Binder Edits Against the Sigma Factor WhiG

The target is the bacterial RNA polymerase sigma factor WhiG.

Target sequence: MSLDAVSPADWDKLSTVDRYSCDSFTFSSHGYDLHIDNELVAEAFASLPKDEQSILILRFVLDLTDEEIGRLMGMSRSAVQRHRTSTLKDLRIKLMAFMPEGG

Starting minibinder sequence: MSSSAEANREALLRLALIVLLAARGANPEAKRVGMEVLMEAVRNPDISPATVTRGYRRLMRALRSRRLRRIVRREYRRWRRSQ

Co-folded model of the target and the binder:
């Protein structure tokens, strides 16, 4: 068995290392690819519905306003605000579920 | 409508997430502090305004990126004004 047969040109063309090592920790929303390198945060993020993932990326990574997110997702500004608030609550619940109990 | 403690938790979560989800610019030290702030925001049952301010100051001391520092400062000031 020889997985080492991949040539340097194949590495560049496929970016195999990045794709394989990061597939479970790479998330896409509206053409933007987010990579999360912390396993706990990535697992919690992965467990969220796709629309909640989008809200987090659009608001906190791309720094879009609630109004801009609303235009993109077909929602009013106030609906985005409520969705973002519930998304943060959901994320906290997931983080608590994946964290080991103290001690 | 959230309680004061829940509003403070949301603010602290927001500051940590800006650092932890940054595609570029967050240095390893800032990411480590970001995780510590995140864990406090998740685990602490009653987050005081002083806790938010302490988390903010820890993040600002660790951040090297002028862009991330500006965003974190803007979000902290927005929360501060809502107090």
């Amino acid at each position: 068995m020889s997985l080492d047969a991949v040539s340097p040109a194949d590495w560049d063309k496929l970016s195999t290392v990045d794709r394989y090592s990061c597939d479970s920790f790479t998330f896409s929303s509206h053409g933007y690819d987010l990579h999360i390198d912390n396993e706990l945060v990535a697992e919690a993020f992965a467990s969220l519905p796709k629309d909640e993932q989008s809200i987090l990326i659009l608001r906190f990574v791309l720094d879009l306003t609630d109004e801009e997110i609303g235009r993109l997702m077909g929602m009013s500004r106030s609906a985005v605000q409520r969705h973002r608030t519930s998304t943060l609550k959901d994320l906290r619940i997931k983080l608590m579920a994946f964290m080991p109990e103290g001690g | 409508m959230s309680s004061s403690a829940e509003a403070n938790r949301e603010a602290l979560l927001r500051l940590a997430l800006i650092v932890l989800l940054a595609a570029r610019g967050a240095n390893p030290e800032a990411k480590r502090v970001g995780m510590e702030v995140l864990m406090e925001a998740v685990r602490n049952p009653d987050i005081s305004p002083a806790t938010v301010t302490r988390g903010y100051r820890r993040l600002m001391r660790a951040l090297r990126s002028r862009r991330l520092r500006r965003i974190v400062r803007r979000e902290y000031r927005r929360w501060r004004r809502s107090q």

Every structure and binding effect described here is computed, not measured.

Design 1 takes the starting binder as its template, the best design so far, and changes V to S at position 42 and E to Y at position 75. V42, in helix 2, rests against target R92, L95, M96 and M99, while E75, in helix 4, forms a salt bridge with target R59. What happens?

Prediction: The design greatly underperforms in silico. S42 keeps only a backbone hydrogen bond to target R92, and Y75 contacts target R59 and hydrogen-bonds to D63. Lost hydrophobic packing, the lost salt bridge or both may be responsible.

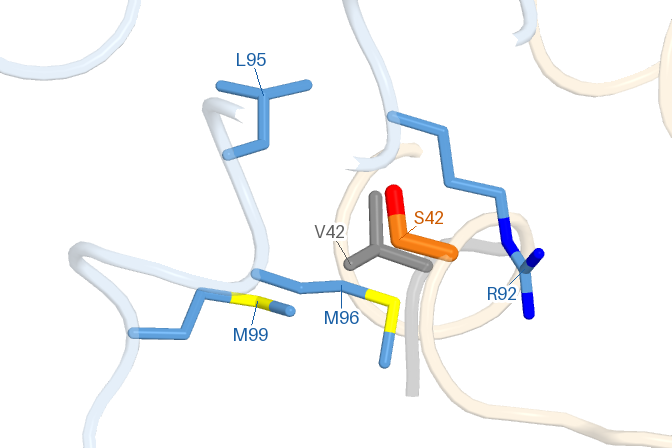
V to S at position 42, with the old side chain gray, the new one orange and target R92, L95, M96 and M99 blue. Each close-up shows one of several predicted models, with close polar atoms joined by dashes; only those that persist from model to model count as bonds in the text.

Design 2 changes L to F at position 17, in helix 1, where leucine touches target L91. How does a ring fare?

Prediction: The modelled interaction gets much weaker. F17 reaches target L88 and L95 as well as L91, but its rigid ring probably fits poorly among these leucines.

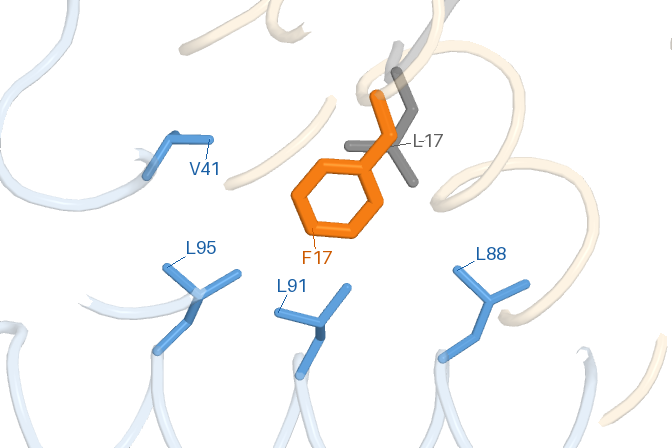
L to F at position 17, with target V41, L88, L91 and L95.

Design 3 combines R to E at position 14 with L to Q at position 38. R14, in helix 1, lies against target F60 and near R84; L38, in helix 2, meets target L95. What follows?

Prediction: The pair is expected to hurt badly. The binder cannot be placed reliably, so its new contacts are unknown. Polar glutamine may suit the hydrophobic surface poorly, but neither edit is isolated.

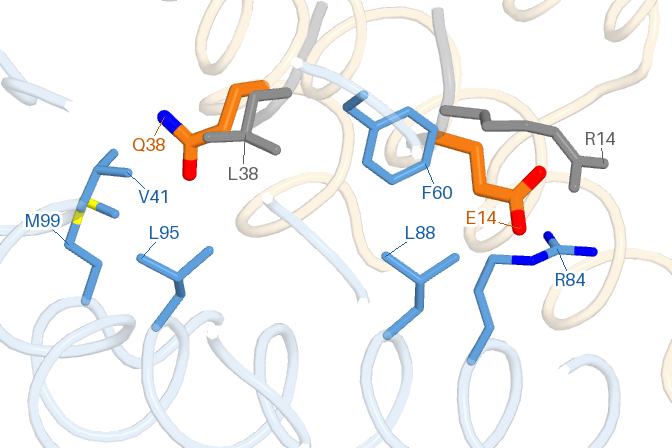
R to E at position 14 and L to Q at position 38, with target F60, R84 and L95.

Design 4 changes A to N at position 22, in a loop, and I to A at position 71, in helix 4. A22 has no consistent partner, and I71 only grazes target D63. How does it compare?

Prediction: It outperforms the template in silico and replaces it. N22 hydrogen-bonds to the backbone of target F60, while A71 makes no lasting contact. The new bond is a plausible cause, though the edits come together.

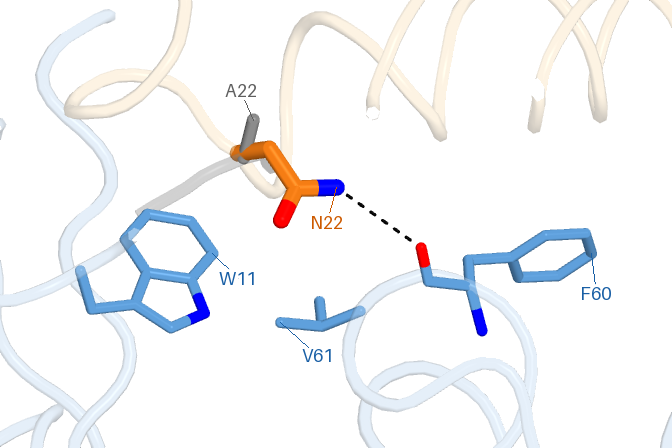
A to N at position 22, with target W11, F60 and V61 and the old binder laid onto the new pose.

Design 5 changes G to E at position 25, a loop site without steady target contact. Does it matter?

Prediction: Predicted affinity is higher, and E25 joins the template. The glutamate finds no regular partner either, so contacts do not explain the gain.

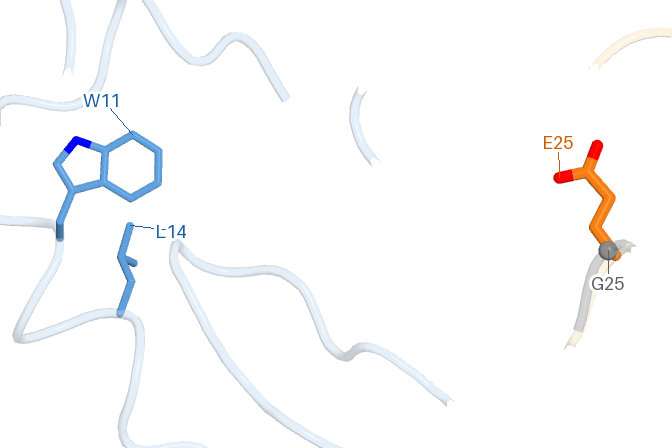
G to E at position 25, with target W11 and L14.

Design 6 repeats L to F at position 17 on the updated template, where leucine still touches target L91. What is the effect here?

Prediction: The edit is predicted to destabilize the complex. F17 contacts target L88 and L91, and binder E10 gains a hydrogen bond to target T85. Losses on both templates suggest that leucine's shape fits better.

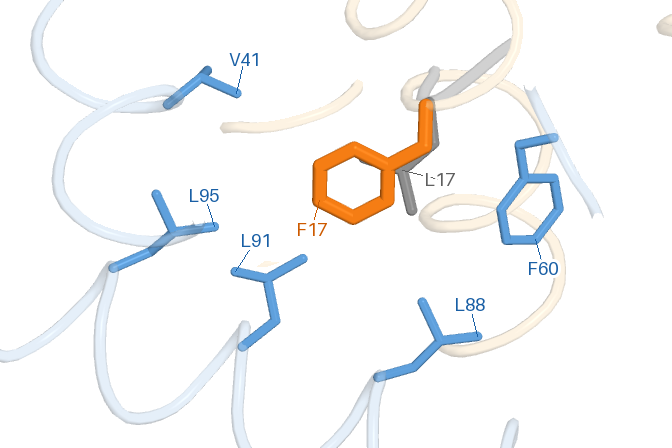
L to F at position 17, with target F60, L88, L91 and L95.

Design 7 changes V to Y at position 42. Valine nestles among target R92, L95, M96 and M99, with a backbone hydrogen bond to R92. What does tyrosine do?

Prediction: Predicted affinity is far lower. Y42 touches only target R92 and L95 and loses the hydrogen bond. Binder N22 also loses its bond to target F60, and binder M35 leaves target N38, suggesting that the bulky ring shifts the binder.

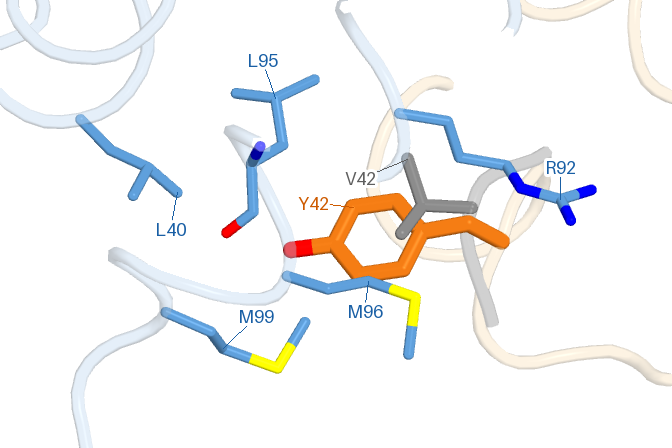
V to Y at position 42, with target R92, L95, M96 and M99.

Design 8 changes A to S at position 23, where the loop brushes target H35 and D37. What does a hydroxyl bring?

Prediction: The modelled interaction is about as strong, and the template keeps alanine. S23 contacts target I36 and hydrogen-bonds to D37 and its backbone, while binder E10 gains a salt bridge to target R84. These bonds may only repay the cost of shedding water.

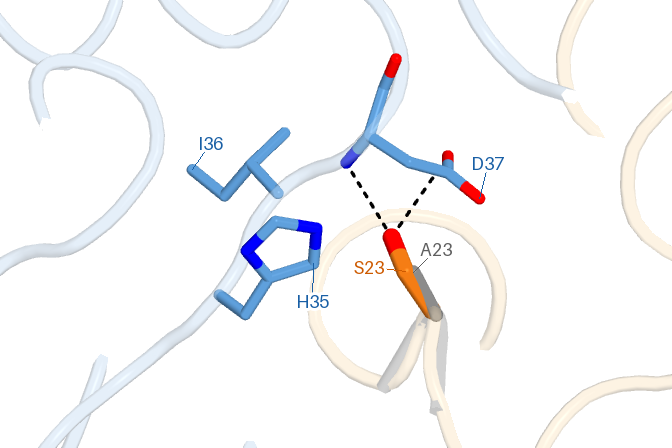
A to S at position 23, with target H35, I36 and D37.

Design 9 changes N to S at position 22, where asparagine hydrogen-bonds to the backbone of target F60. How does a shorter polar residue compare?

Prediction: It underperforms in silico. S22 loses the bond and only skims target V61, although binder L21 gains contact there. Serine is probably too short, which supports a role for N22 in design 4.

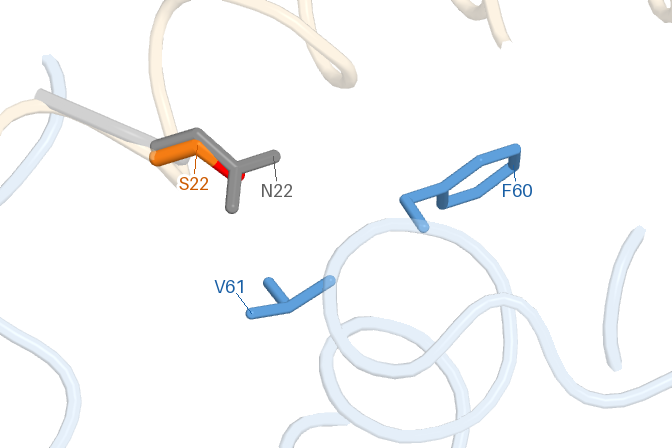
N to S at position 22, with target F60 and V61.

Design 10 changes R to G at position 14. Arginine leans on target F60, close to the target's positively charged R84. What comes of removing the side chain?

Prediction: The edit is predicted to stabilize the complex and enters the template. G14 hardly reaches target F60, but binder E10 gains a hydrogen bond to target T85, and binder L13 and L21 meet target L88 and V61, respectively. Less bulk and less charge repulsion may let helix 1 settle. Design 3 also removes this positive charge, but its second edit clouds the comparison.

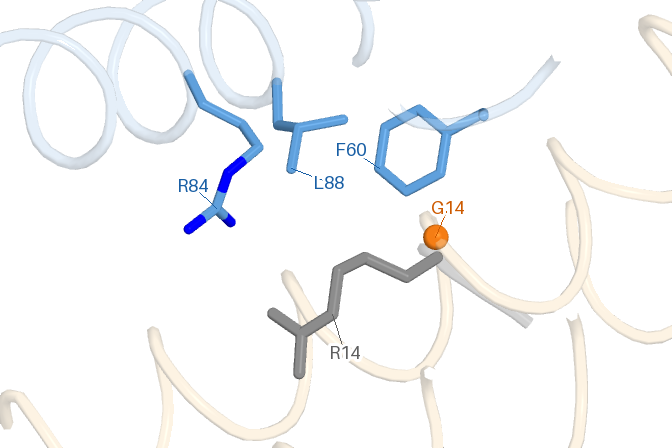
R to G at position 14, with target F60, R84 and L88.

Design 11 changes L to F at position 21, in helix 1, where leucine sits against target L34, I36 and V61. What is the result?

Prediction: Predicted affinity is essentially unchanged, so leucine stays. F21 additionally reaches target V41, F45 and L56, and binder F21 and A23 form backbone hydrogen bonds with target H35. The pocket seems to accept a ring without rewarding it.

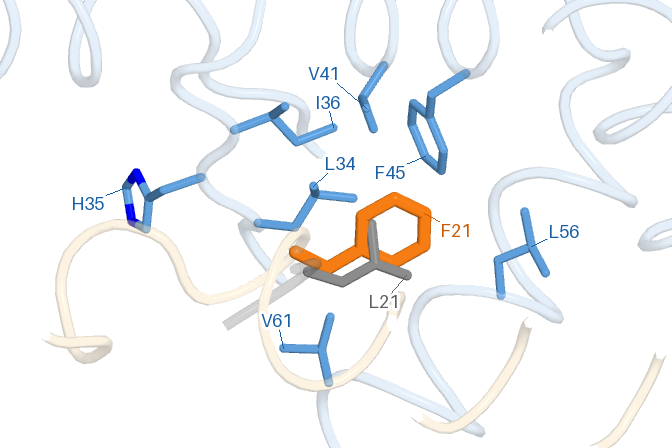
L to F at position 21, with target L34, I36, V41, F45, L56 and V61.

Design 12 changes M to T at position 35, in helix 2, where methionine touches target N38. Does anything shift?

Prediction: The design ties with the template in silico and is not kept. T35 hydrogen-bonds to target N38, apparently an even trade for the packing.

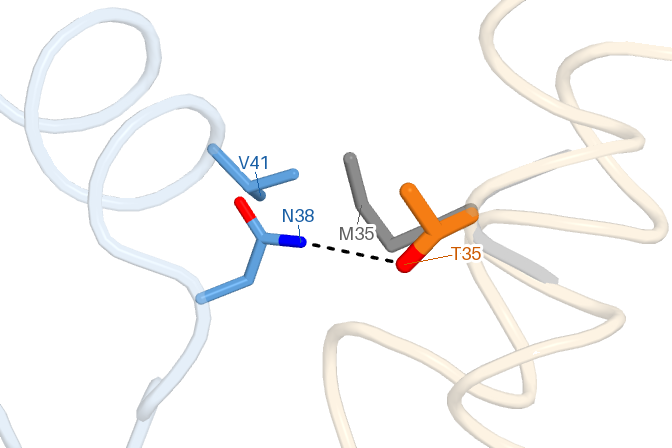
M to T at position 35, with target N38 and V41.

Design 13 combines L to K at position 21 with N to Y at position 44. L21 contacts target L34, I36 and V61, while loop residue N44 grazes target R92. How does the pair fare?

Prediction: The modelled interaction gets far weaker, and no dependable binding arrangement emerges. Burying a charge in a hydrophobic pocket is the likely problem, though Y44 may contribute.

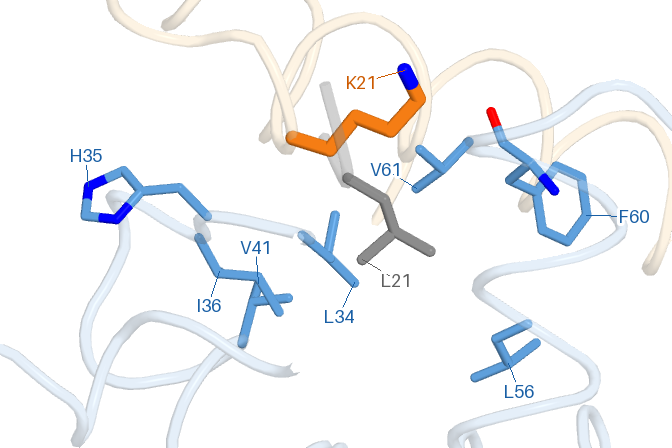
L to K at position 21, with target L34, I36 and V61.

Design 14 changes M to Y at position 35, where methionine lies beside target N38. What does an aromatic residue do here?

Prediction: It is expected neither to help nor to hurt, and methionine stays. Y35 touches target N38 and L40, while binder N22 loses contact with target V61. The site appears tolerant.

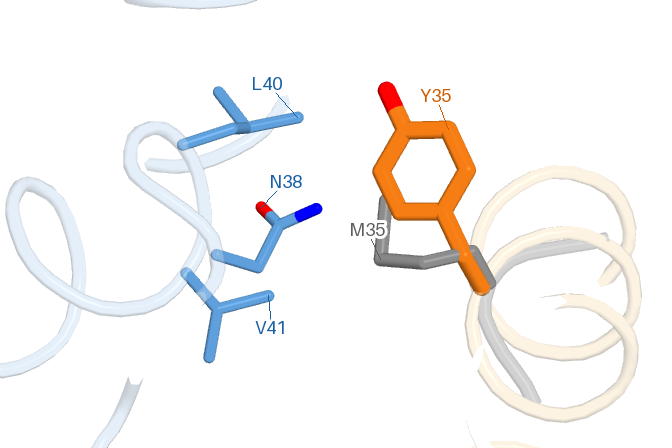
M to Y at position 35, with target N38, L40 and V41.

Design 15 changes L to Y at position 38, where leucine meets target L95. What is the outcome?

Prediction: Tyrosine is predicted to destabilize the complex severely. Y38 contacts target V41 as well as L95, but is probably too large or too polar for this hydrophobic spot.

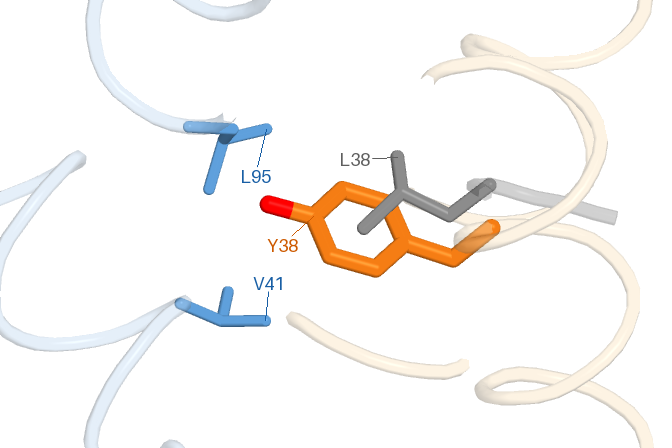
L to Y at position 38, with target V41 and L95.

Design 16 changes E to D at position 10 and R to K at position 24. E10, in helix 1, pairs with target R84, hydrogen-bonds to T85 and touches L88; loop residue R24 rests on target H35. What do these charge-preserving edits do?

Prediction: Predicted affinity holds about level, and neither edit is kept. D10 retains only the contact with target L88, K24 still meets target H35, and binder N22 and R67 lose contacts with target V61. The polar bonds of E10 may therefore add little.

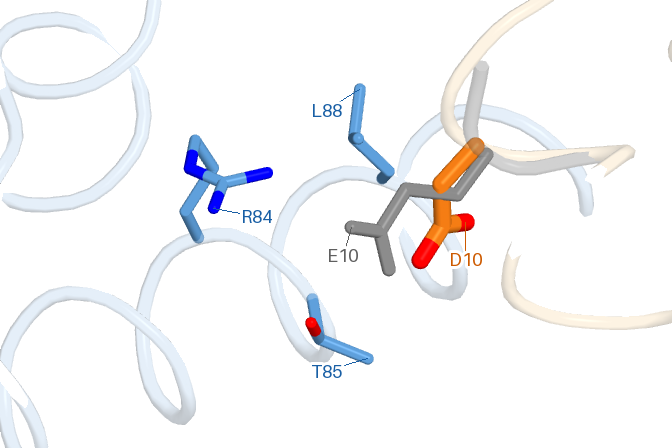
E to D at position 10, with target R84, T85 and L88.

Design 17 changes E to A at position 75, where glutamate forms a salt bridge with target R59 and touches F60. What follows?

Prediction: The modelled interaction scarcely changes, and the template stands. A75 has no steady contact, so the salt bridge seems dispensable. This hints that position 42 drives the loss in design 1.

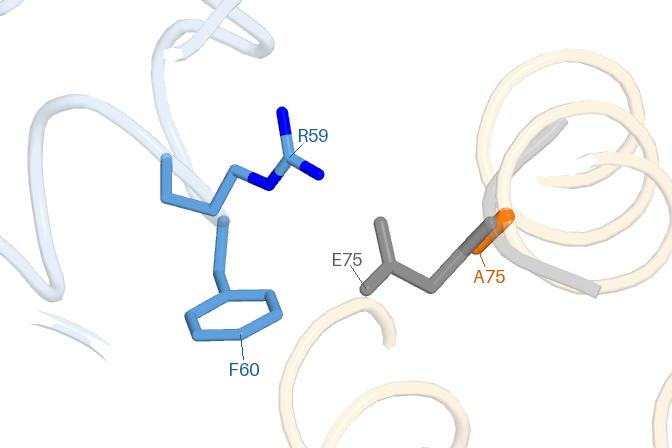
E to A at position 75, with target R59 and F60.

Design 18 changes M to Q at position 35 and A to M at position 71. M35 touches target N38, and A71 just reaches target D63. How does it compare?

Prediction: It performs much like the template in silico and is set aside. Q35 hydrogen-bonds to target N38, M71 lies against target F60, V61 and D63, and binder L20 meets target V41. The added contacts do not explain the tie.

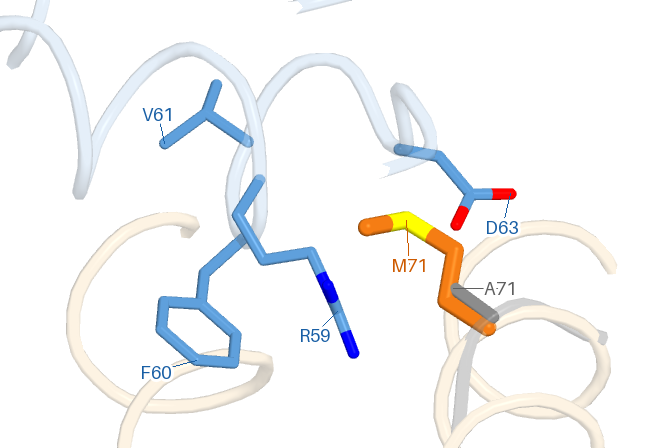
A to M at position 71, with target F60, V61 and D63.

Design 19 changes A to Q at position 71, where alanine lightly contacts target D63. What does an amide do?

Prediction: Predicted affinity is about the same, so alanine remains. Q71 hydrogen-bonds to the backbone of target F60 and touches D63, but binder R67 loses its bond to the backbone of target V61, perhaps cancelling the gain.

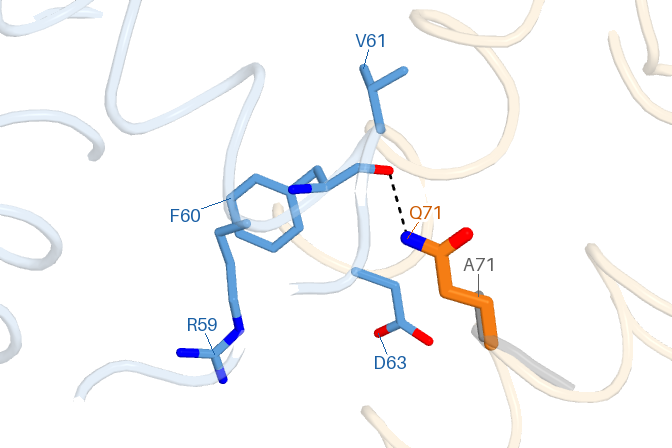
A to Q at position 71, with target F60, V61 and D63.

The best overall is design 10, which far outperforms the starting binder in silico. It carries R to G at position 14, A to N at position 22, G to E at position 25 and I to A at position 71.

Final sequence: MSSSAEANREALLGLALIVLLNAREANPEAKRVGMEVLMEAVRNPDISPATVTRGYRRLMRALRSRRLRRAVRREYRRWRRSQ

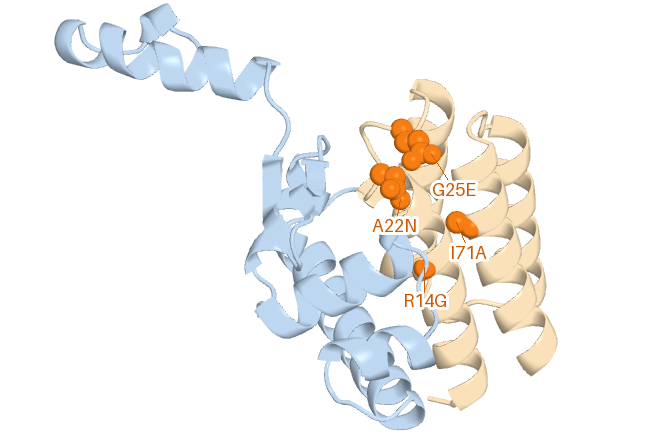
The final complex, with the target pale blue, the binder pale orange and side chains that differ from the start as orange spheres.

Against WhiG, the predictions favor a hydrophobic core of modestly sized side chains: binder L17, L38 and V42 against the target helix bearing L91, L95 and M96, and leucine or phenylalanine at binder position 21 against target L34, I36 and V61. Around that core, they favor asparagine at position 22 to reach the backbone of target F60, glycine over arginine at position 14 near target R84, and, for unclear reasons, glutamate over glycine at position 25.

The predictions argue against the aromatic replacements tried at positions 17, 38 and 42. They also warn against polar or charged residues at positions 21, 38 and 42, though that evidence comes from paired edits. Positions 23, 35, 71 and 75 tolerate some change, and extra contacts alone do not reliably raise predicted affinity.